An aspartate on a strand of the target sits where two side chains from the binder's CDR3 loop meet, and it forms hydrogen bonds with both. The target is a HAD superfamily hydrolase from Enterococcus, possibly just one domain of it, and the binder is a nanobody. All structures and outcomes here come from computation, not from experiment.

Target sequence: MTQFKIAFFDIDGTLADNTLPHDLSILERIPLSAKEALRQLKQNGIEPVIASGRNHLMLREFASKLGVESLVASNGTQVLYKGKEVACHPIAHSLLKETMLEFDRQQIRYIIETPERFLATSKKVATEDAAAKYIEYVADIKSLPPDVIQLIVRLEDRKNIQLESELLVAEKVAPVVMDVHLSHVSKATGVHEILEKLNIKPEEALAFGDEENDLAMFDAVGYPIAMGNACDALKEKAKFVTDKVGEDGIWLACQKLGLVQ

Starting nanobody: QWQLVESGGGLVQAGGSLRLSCTASGFTVSSYIIGWYRQTAGNEREWVAFISKNGSIRYADSVKGRFTISRDNAKNTVYLQMNSLKPEDTAVYYCATMSEQYPFFISWGQGTPVTVSS

Co-folded model of the target and the binder:
Amino acid sequence: MTQFKIAFFDIDGTLADNTLPHDLSILERIPLSAKEALRQLKQNGIEPVIASGRNHLMLREFASKLGVESLVASNGTQVLYKGKEVACHPIAHSLLKETMLEFDRQQIRYIIETPERFLATSKKVATEDAAAKYIEYVADIKSLPPDVIQLIVRLEDRKNIQLESELLVAEKVAPVVMDVHLSHVSKATGVHEILEKLNIKPEEALAFGDEENDLAMFDAVGYPIAMGNACDALKEKAKFVTDKVGEDGIWLACQKLGLVQ
Amino acid sequence: QWQLVESGGGLVQAGGSLRLSCTASGFTVSSYIIGWYRQTAGNEREWVAFISKNGSIRYADSVKGRFTISRDNAKNTVYLQMNSLKPEDTAVYYCATMSEQYPFFISWGQGTPVTVSS
């Protein structure tokens, strides 16, 4: 009998009910049944992992309140297992410098992301944003830490960006916001890395998801489960489709598999 | 090239109504959180209402029961119907969009002024 060792969860539309108002905290949008499922999975030796584009800094407090210690954070650029870093994929300093100089020449606004910090080398950027309380000013590139994992690009001047290196990819996360990171890194590669580092076979891994950006994560695990609110493409790849996020879908799936209660 | 363009602002008597429009180009309004904010001189912008990707709606307490946000996907437009207007509703109204991943990064329209006279 194959015993599951790990379960991966996206947030929006999977753990968190995306039909609820988004000015509520992430934690307030997670059903009580899903919180209990995460607790019982961990109690039963199945490590719950959040896989997200969100930074570790943004995830830390609510993940802690859920008892979730393992993360595929910042689109896979940082991977943690039981609070310990398994992988980090920083942009090499020479590539970072080249990219920042090009963005500066084009007058592109950007924020520098590390696992723990948001930084800016422009005082204007560090002071004008609604997020200024999270952004630390750093006088120049030589003062940047070695663990820069992404650049968060603002396209408010409506210019499209062109990356000079094939080592970087830009992923749109809002009409005028893009994440720029190493092109070979993704949520799916983060899943692969944690499984490989821990010698966990795909058939020992579950994943829950709802959107097309979860398709690659589904390919990485042996037991993918689609939420009832998932797109058709994801449902076709799933071992089965559970109920919607707001209809206790995670709990019911875990109960059906005998993983809880 | 993306844009958010507000229209429908103007001068109105207290108790009157206005309908603001926010038309998007370069992206689909149903793919992001769209909201209305307002700003009086010397103050920070305050949120008024928003509509999420899936159509969930929230209002600030000061406008509940008087304002209605709606979305027309065919026209790529979000509306703010403002009824029973009060002088304290006088402000520049901004349409805005943000992502769930980075809600603190807000992208703004140019604003449309609303004046409510007594």

Numbering runs sequentially along each chain, without an antibody scheme.

The first trial puts leucine in place of the binder's Ser52 and aspartate in place of Glu100, and predicted binding is much weaker. Ser52, in CDR2, originally grazes target Asn18 and His22. Glu100, in CDR3, rests against target His22 and the like-charged Asp12, while its backbone hydrogen-bonds to target Arg54. The variant cannot be placed reliably, so its contacts offer no explanation.

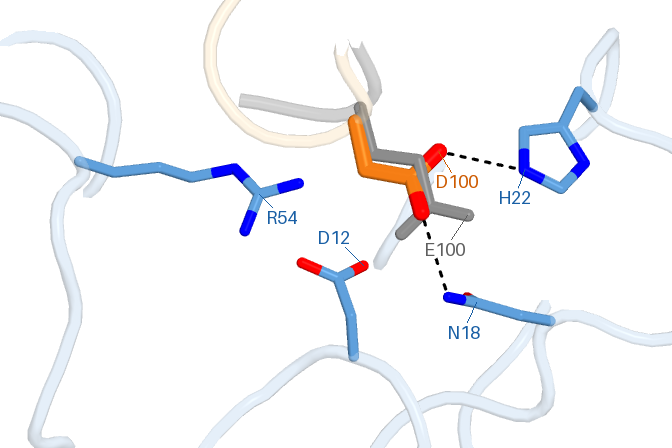
Aspartate in place of Glu100, with the old side chain gray, the new one orange, and target Asp12, His22 and Arg54 blue. Each close-up shows one of several predicted models, with close polar atoms joined by dashes; the description keeps to bonds found in a majority of the models.

With leucine in place of Phe27 in CDR1 and asparagine in place of Phe50 in CDR2, predicted affinity decreases. Phe27 originally lies against target Pro175, and Phe50 against target Pro21 and His22. Aromatic rings pair well with proline, so losing them may matter, but the new pose is uncertain.

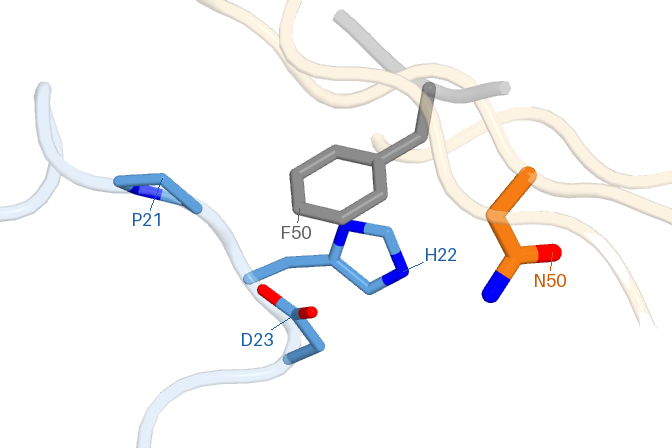
Asparagine in place of Phe50, with target Pro21, His22 and Asp23.

Lysine in place of Tyr32, leucine in place of Phe50 and aspartate in place of Glu100 are together predicted to weaken binding greatly. Tyr32, in CDR1, covers target Ala174 and Pro175, a nonpolar patch that may suit lysine poorly. The other swaps alter neighbors of target His22. Without a dependable pose, none can be singled out.

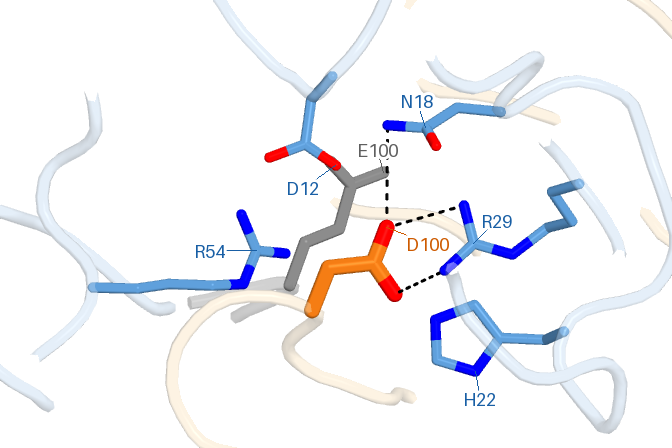
Aspartate in place of Glu100, with target Asp12, His22, Arg29 and Arg54.

The next trial has tryptophan in place of Gln101 and aspartate in place of Ile106, both in CDR3, and predicted affinity decreases sharply. Gln101 hydrogen-bonds to target Asp179 and the backbone of target Gly53, whereas Ile106 only brushes target Arg154. A bulky indole probably cannot reproduce the amide's bonds, though no trustworthy pose confirms this.

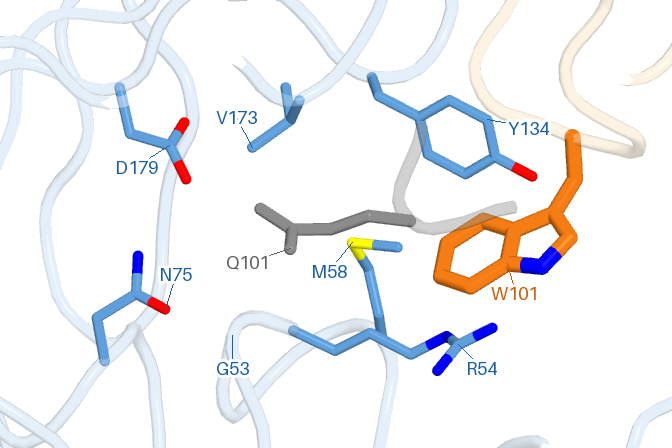
Tryptophan in place of Gln101, laid onto the earlier pose, with target Gly53, Arg54, Val173 and Asp179.

Isoleucine in place of Phe27, with tyrosine in place of both Thr97 and Phe105, leaves predicted binding greatly reduced. Phe27 and CDR3's Thr97 share target Pro175, while Phe105 lies on target Ile111, Ile152, Arg154 and Val177. Crowding at the proline or a hydroxyl in a largely nonpolar patch could be responsible, but the variant's placement is unresolved.

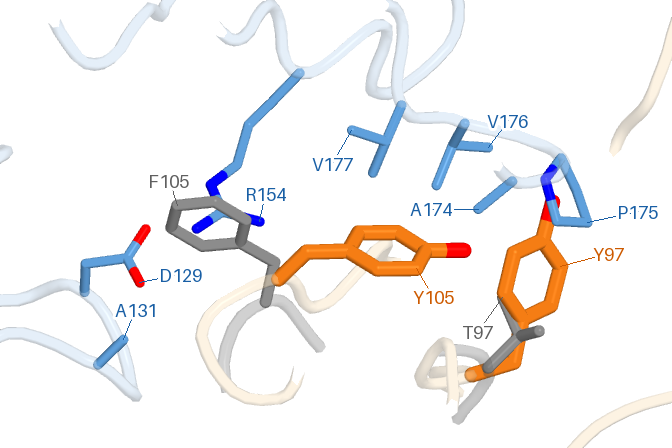
Tyrosines in place of Phe105 and Thr97, with target Arg154, Pro175 and Val177.

With glycine in place of both Asn54 and Ser56 in CDR2, predicted binding is stronger. Position 54 skims target Asn18 and Thr19 before and after, and position 56 loosens its contact with target Thr19. These contacts do not explain the gain; glycine may let the loop turn with less strain. Both swaps are carried forward in the best design so far.

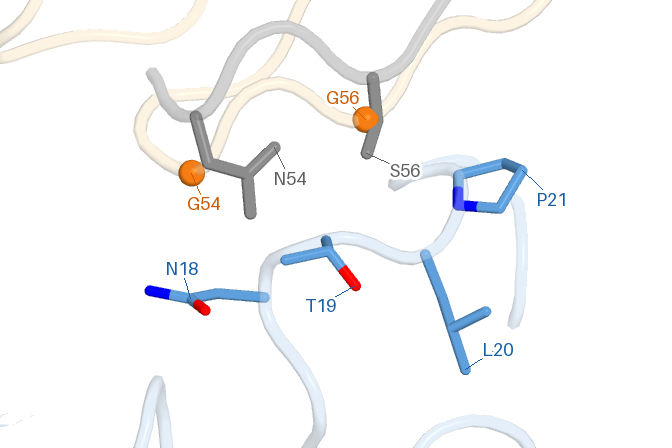
Glycines in place of Ser56 and Asn54, with target Asn18, Thr19 and Leu20.

Aspartate in place of Ile33, in CDR1, is expected to reduce affinity. Both side chains rest on target His22, and aspartate adds a hydrogen bond to it, while several CDR3 contacts shift. The bond may not repay the cost of stripping water from a carboxylate. Ile33 stays.

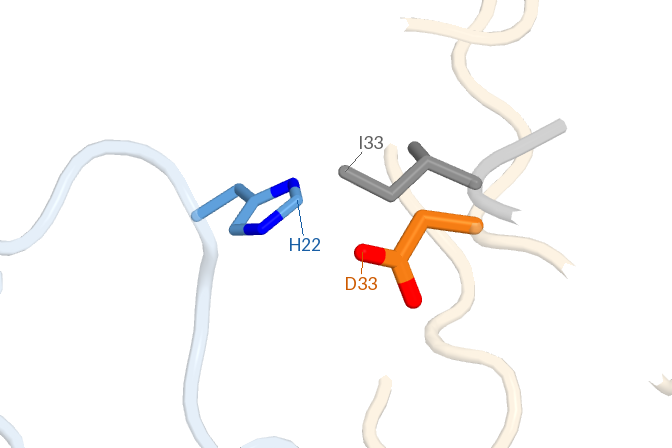
Aspartate in place of Ile33, with target His22.

When aspartate in place of Glu100 is tried alone, predicted binding is essentially unchanged. Either acid sits against target Asp12 and keeps the backbone hydrogen bond to target Arg54. This suggests that the accompanying swaps contributed to the earlier losses involving Asp100, although the background now differs. The best design so far retains glutamate.

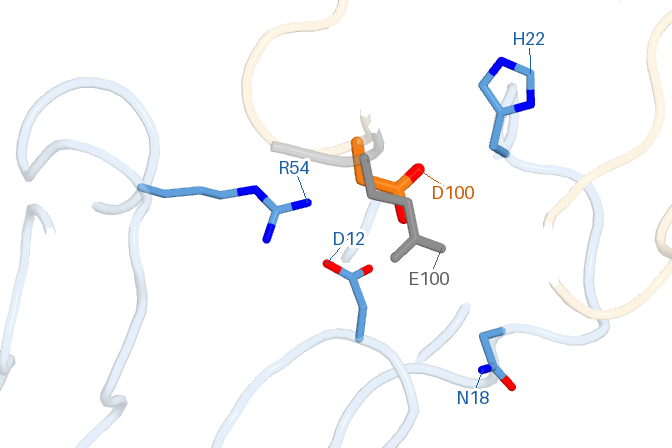
Aspartate in place of Glu100, with target Asp12, Asn18, His22 and Arg54.

Leucine in place of Ser52 and proline in place of Ile106 make predicted binding weaker. Both original residues touch the target only lightly. Leu52 now presses on target Pro21 and His22, and Pro106 meets target Ala130 and forms a backbone hydrogen bond to target Arg154. However, binder Phe50 leaves target Pro21 and binder Tyr102 leaves target Met58, so the new contacts may come at their neighbors' expense.

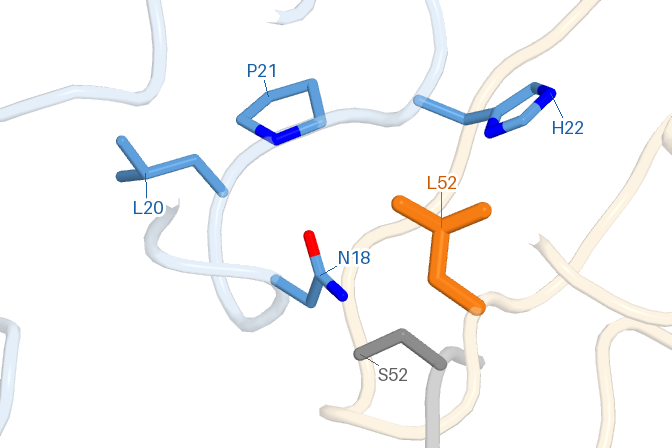
Leucine in place of Ser52, with target Asn18, Leu20, Pro21 and His22.

With histidine in place of Lys53 in CDR2 and tyrosine in place of Gln101, predicted affinity decreases. Histidine gives up lysine's salt bridge to target Glu211. Tyrosine still fits against target Gly53, Arg54 and Val173 but lacks glutamine's hydrogen bonds. Either loss of polar pairing could account for the result.

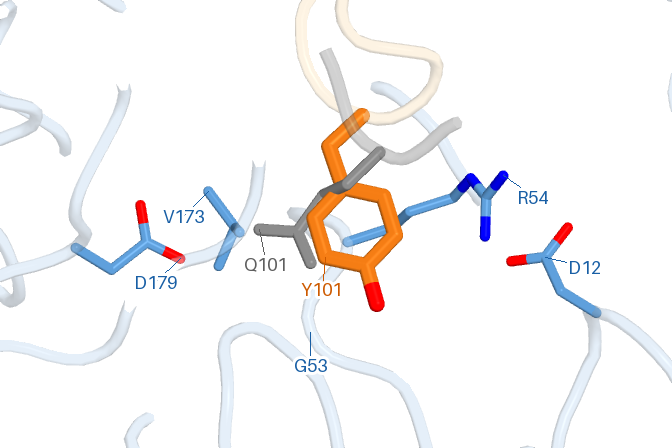
Tyrosine in place of Gln101, with target Gly53, Arg54, Val173 and Asp179.

Arginine in place of Lys53, aspartate in place of Glu100 and leucine in place of Phe105 are together expected to enhance affinity. Arginine keeps the salt bridge to target Glu211, adds one to target Asp210 and hydrogen-bonds to the backbone of target Asp12. Asp100 preserves glutamate's contacts. Leu105 holds target Ile111, Arg154 and Val177 but releases Ala131 and Ile152. Arginine's broad charged head plausibly suits the acidic cluster, though no trial isolates it. All three swaps join the best design so far.

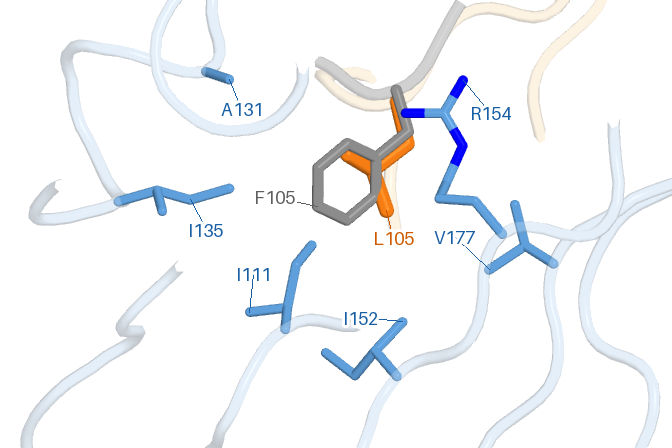
Leucine in place of Phe105, with target Ile111, Ile152, Arg154 and Val177.

Serine in place of the binder's Gly54 is predicted to weaken binding. By now Gly54 makes a backbone hydrogen bond with target Asn18; serine instead bonds to the backbone of target Thr19. Binder Gly56 loses its own bond to Thr19, and binder Arg53 loses its salt bridge to target Glu211. Even a small side chain seems to rearrange this turn.

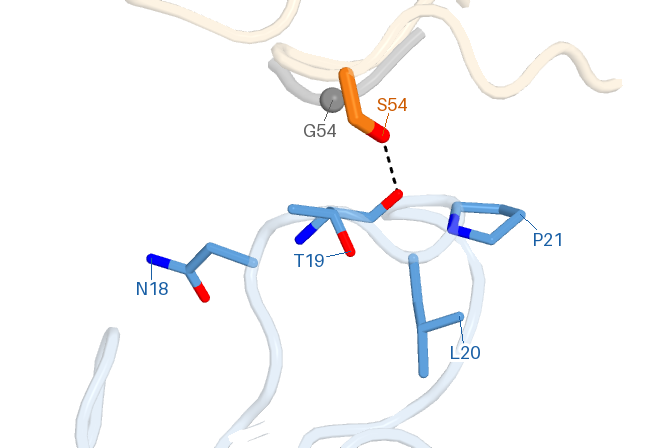
Serine in place of Gly54, with the old binder laid onto the new pose beside target Asn18 and Thr19.

Another trial combines serine in place of Gly54, glutamate in place of Asp100 and proline in place of Ile106, and predicted binding is reduced. CDR2 loses its backbone bonds to target Asn18 and Thr19. Positions 100 and 106 keep their backbone bonds but draw away from target Asp12 and Asp129, respectively. Serine is a likely contributor, given its effect alone.

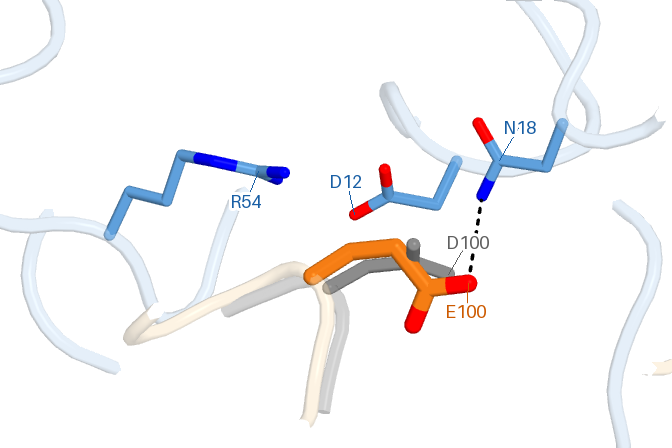
Glutamate in place of Asp100, with target Asp12, Asn18 and Arg54.

With isoleucine in place of Phe27 and glycine in place of Ser99, predicted binding is far weaker. Isoleucine still reaches target Pro175. Ser99, in CDR3, nestles against target Val173 and Ala174, whereas glycine hardly reaches Ala174, and CDR2 also loses hydrogen bonds. A looser CDR3, the missing aromatic ring or both may be the cause.

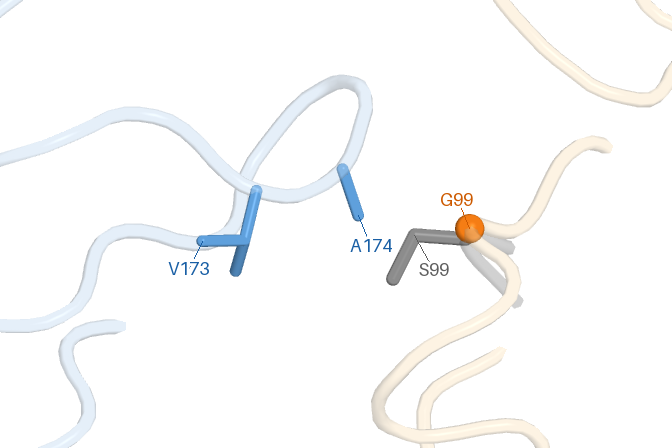
Glycine in place of Ser99, with target Val173 and Ala174.

With serine in place of Arg58 in CDR2, predicted affinity increases. Arginine lies on target Pro21 and forms a salt bridge with target Asp23. Serine simply touches Asp23, as the binder's framework Trp47 now does too, while binder Phe50 leaves target Pro21 and His22. The contacts do not clearly explain the gain, though a smaller residue may let the framework settle closer. The swap is kept.

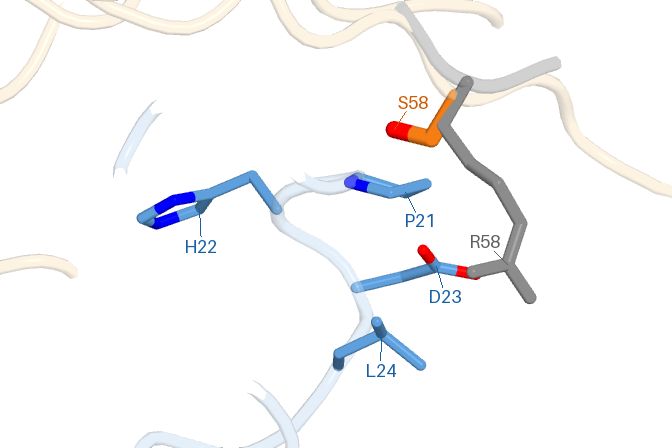
Serine in place of Arg58, with target Pro21, His22, Asp23 and Leu24.

The best design overall carries Arg53, Gly54, Gly56, Ser58, Asp100 and Leu105. Its predicted binding is much stronger than the starting nanobody's, and its interface is modelled with moderate confidence.

Final nanobody: QWQLVESGGGLVQAGGSLRLSCTASGFTVSSYIIGWYRQTAGNEREWVAFISRGGGISYADSVKGRFTISRDNAKNTVYLQMNSLKPEDTAVYYCATMSDQYPFLISWGQGTPVTVSS

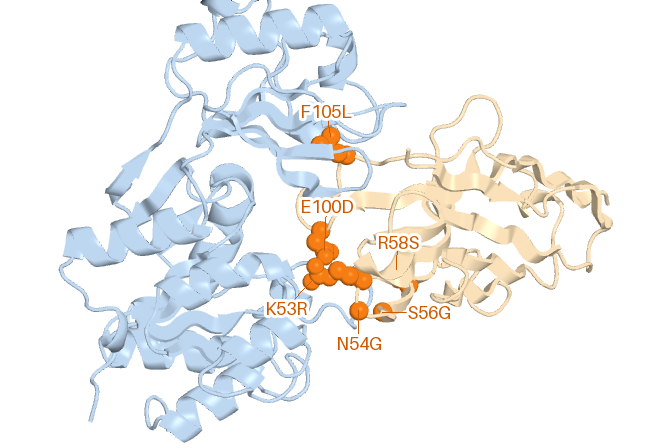
The whole final complex, with the target pale blue, the binder pale orange and side chains that differ from the start as orange spheres.

For this target, the predictions favor a CDR3 that combines hydrogen bonding with nonpolar cover. Binder Gln101 and Tyr102 bond to target Asp179, Phe104 covers target Met58, Phe118 and Tyr134, and a hydrophobic residue at 105 meets target Ile111 and Val177. Tyr102 and Phe104 are never varied, so their roles rest on modelled contacts alone. Position 100 accepts either acid. In CDR1, the favored designs keep aromatic residues at 27 and 32 against target Pro175, and nonpolar Ile33 against target His22. In CDR2, they have a positive side chain at 53 facing target Glu211, glycines at 54 and 56 along target Asn18 and Thr19, and a small serine at 58.

The predictions disfavor aspartate at binder position 33 and serine at 54, even though each makes a new hydrogen bond. Less certainly, because the swaps come in combinations, they also argue against large rings at 97 or 101, leucine at 52, glycine at 99, and removing the ring at 27, 32 or 50.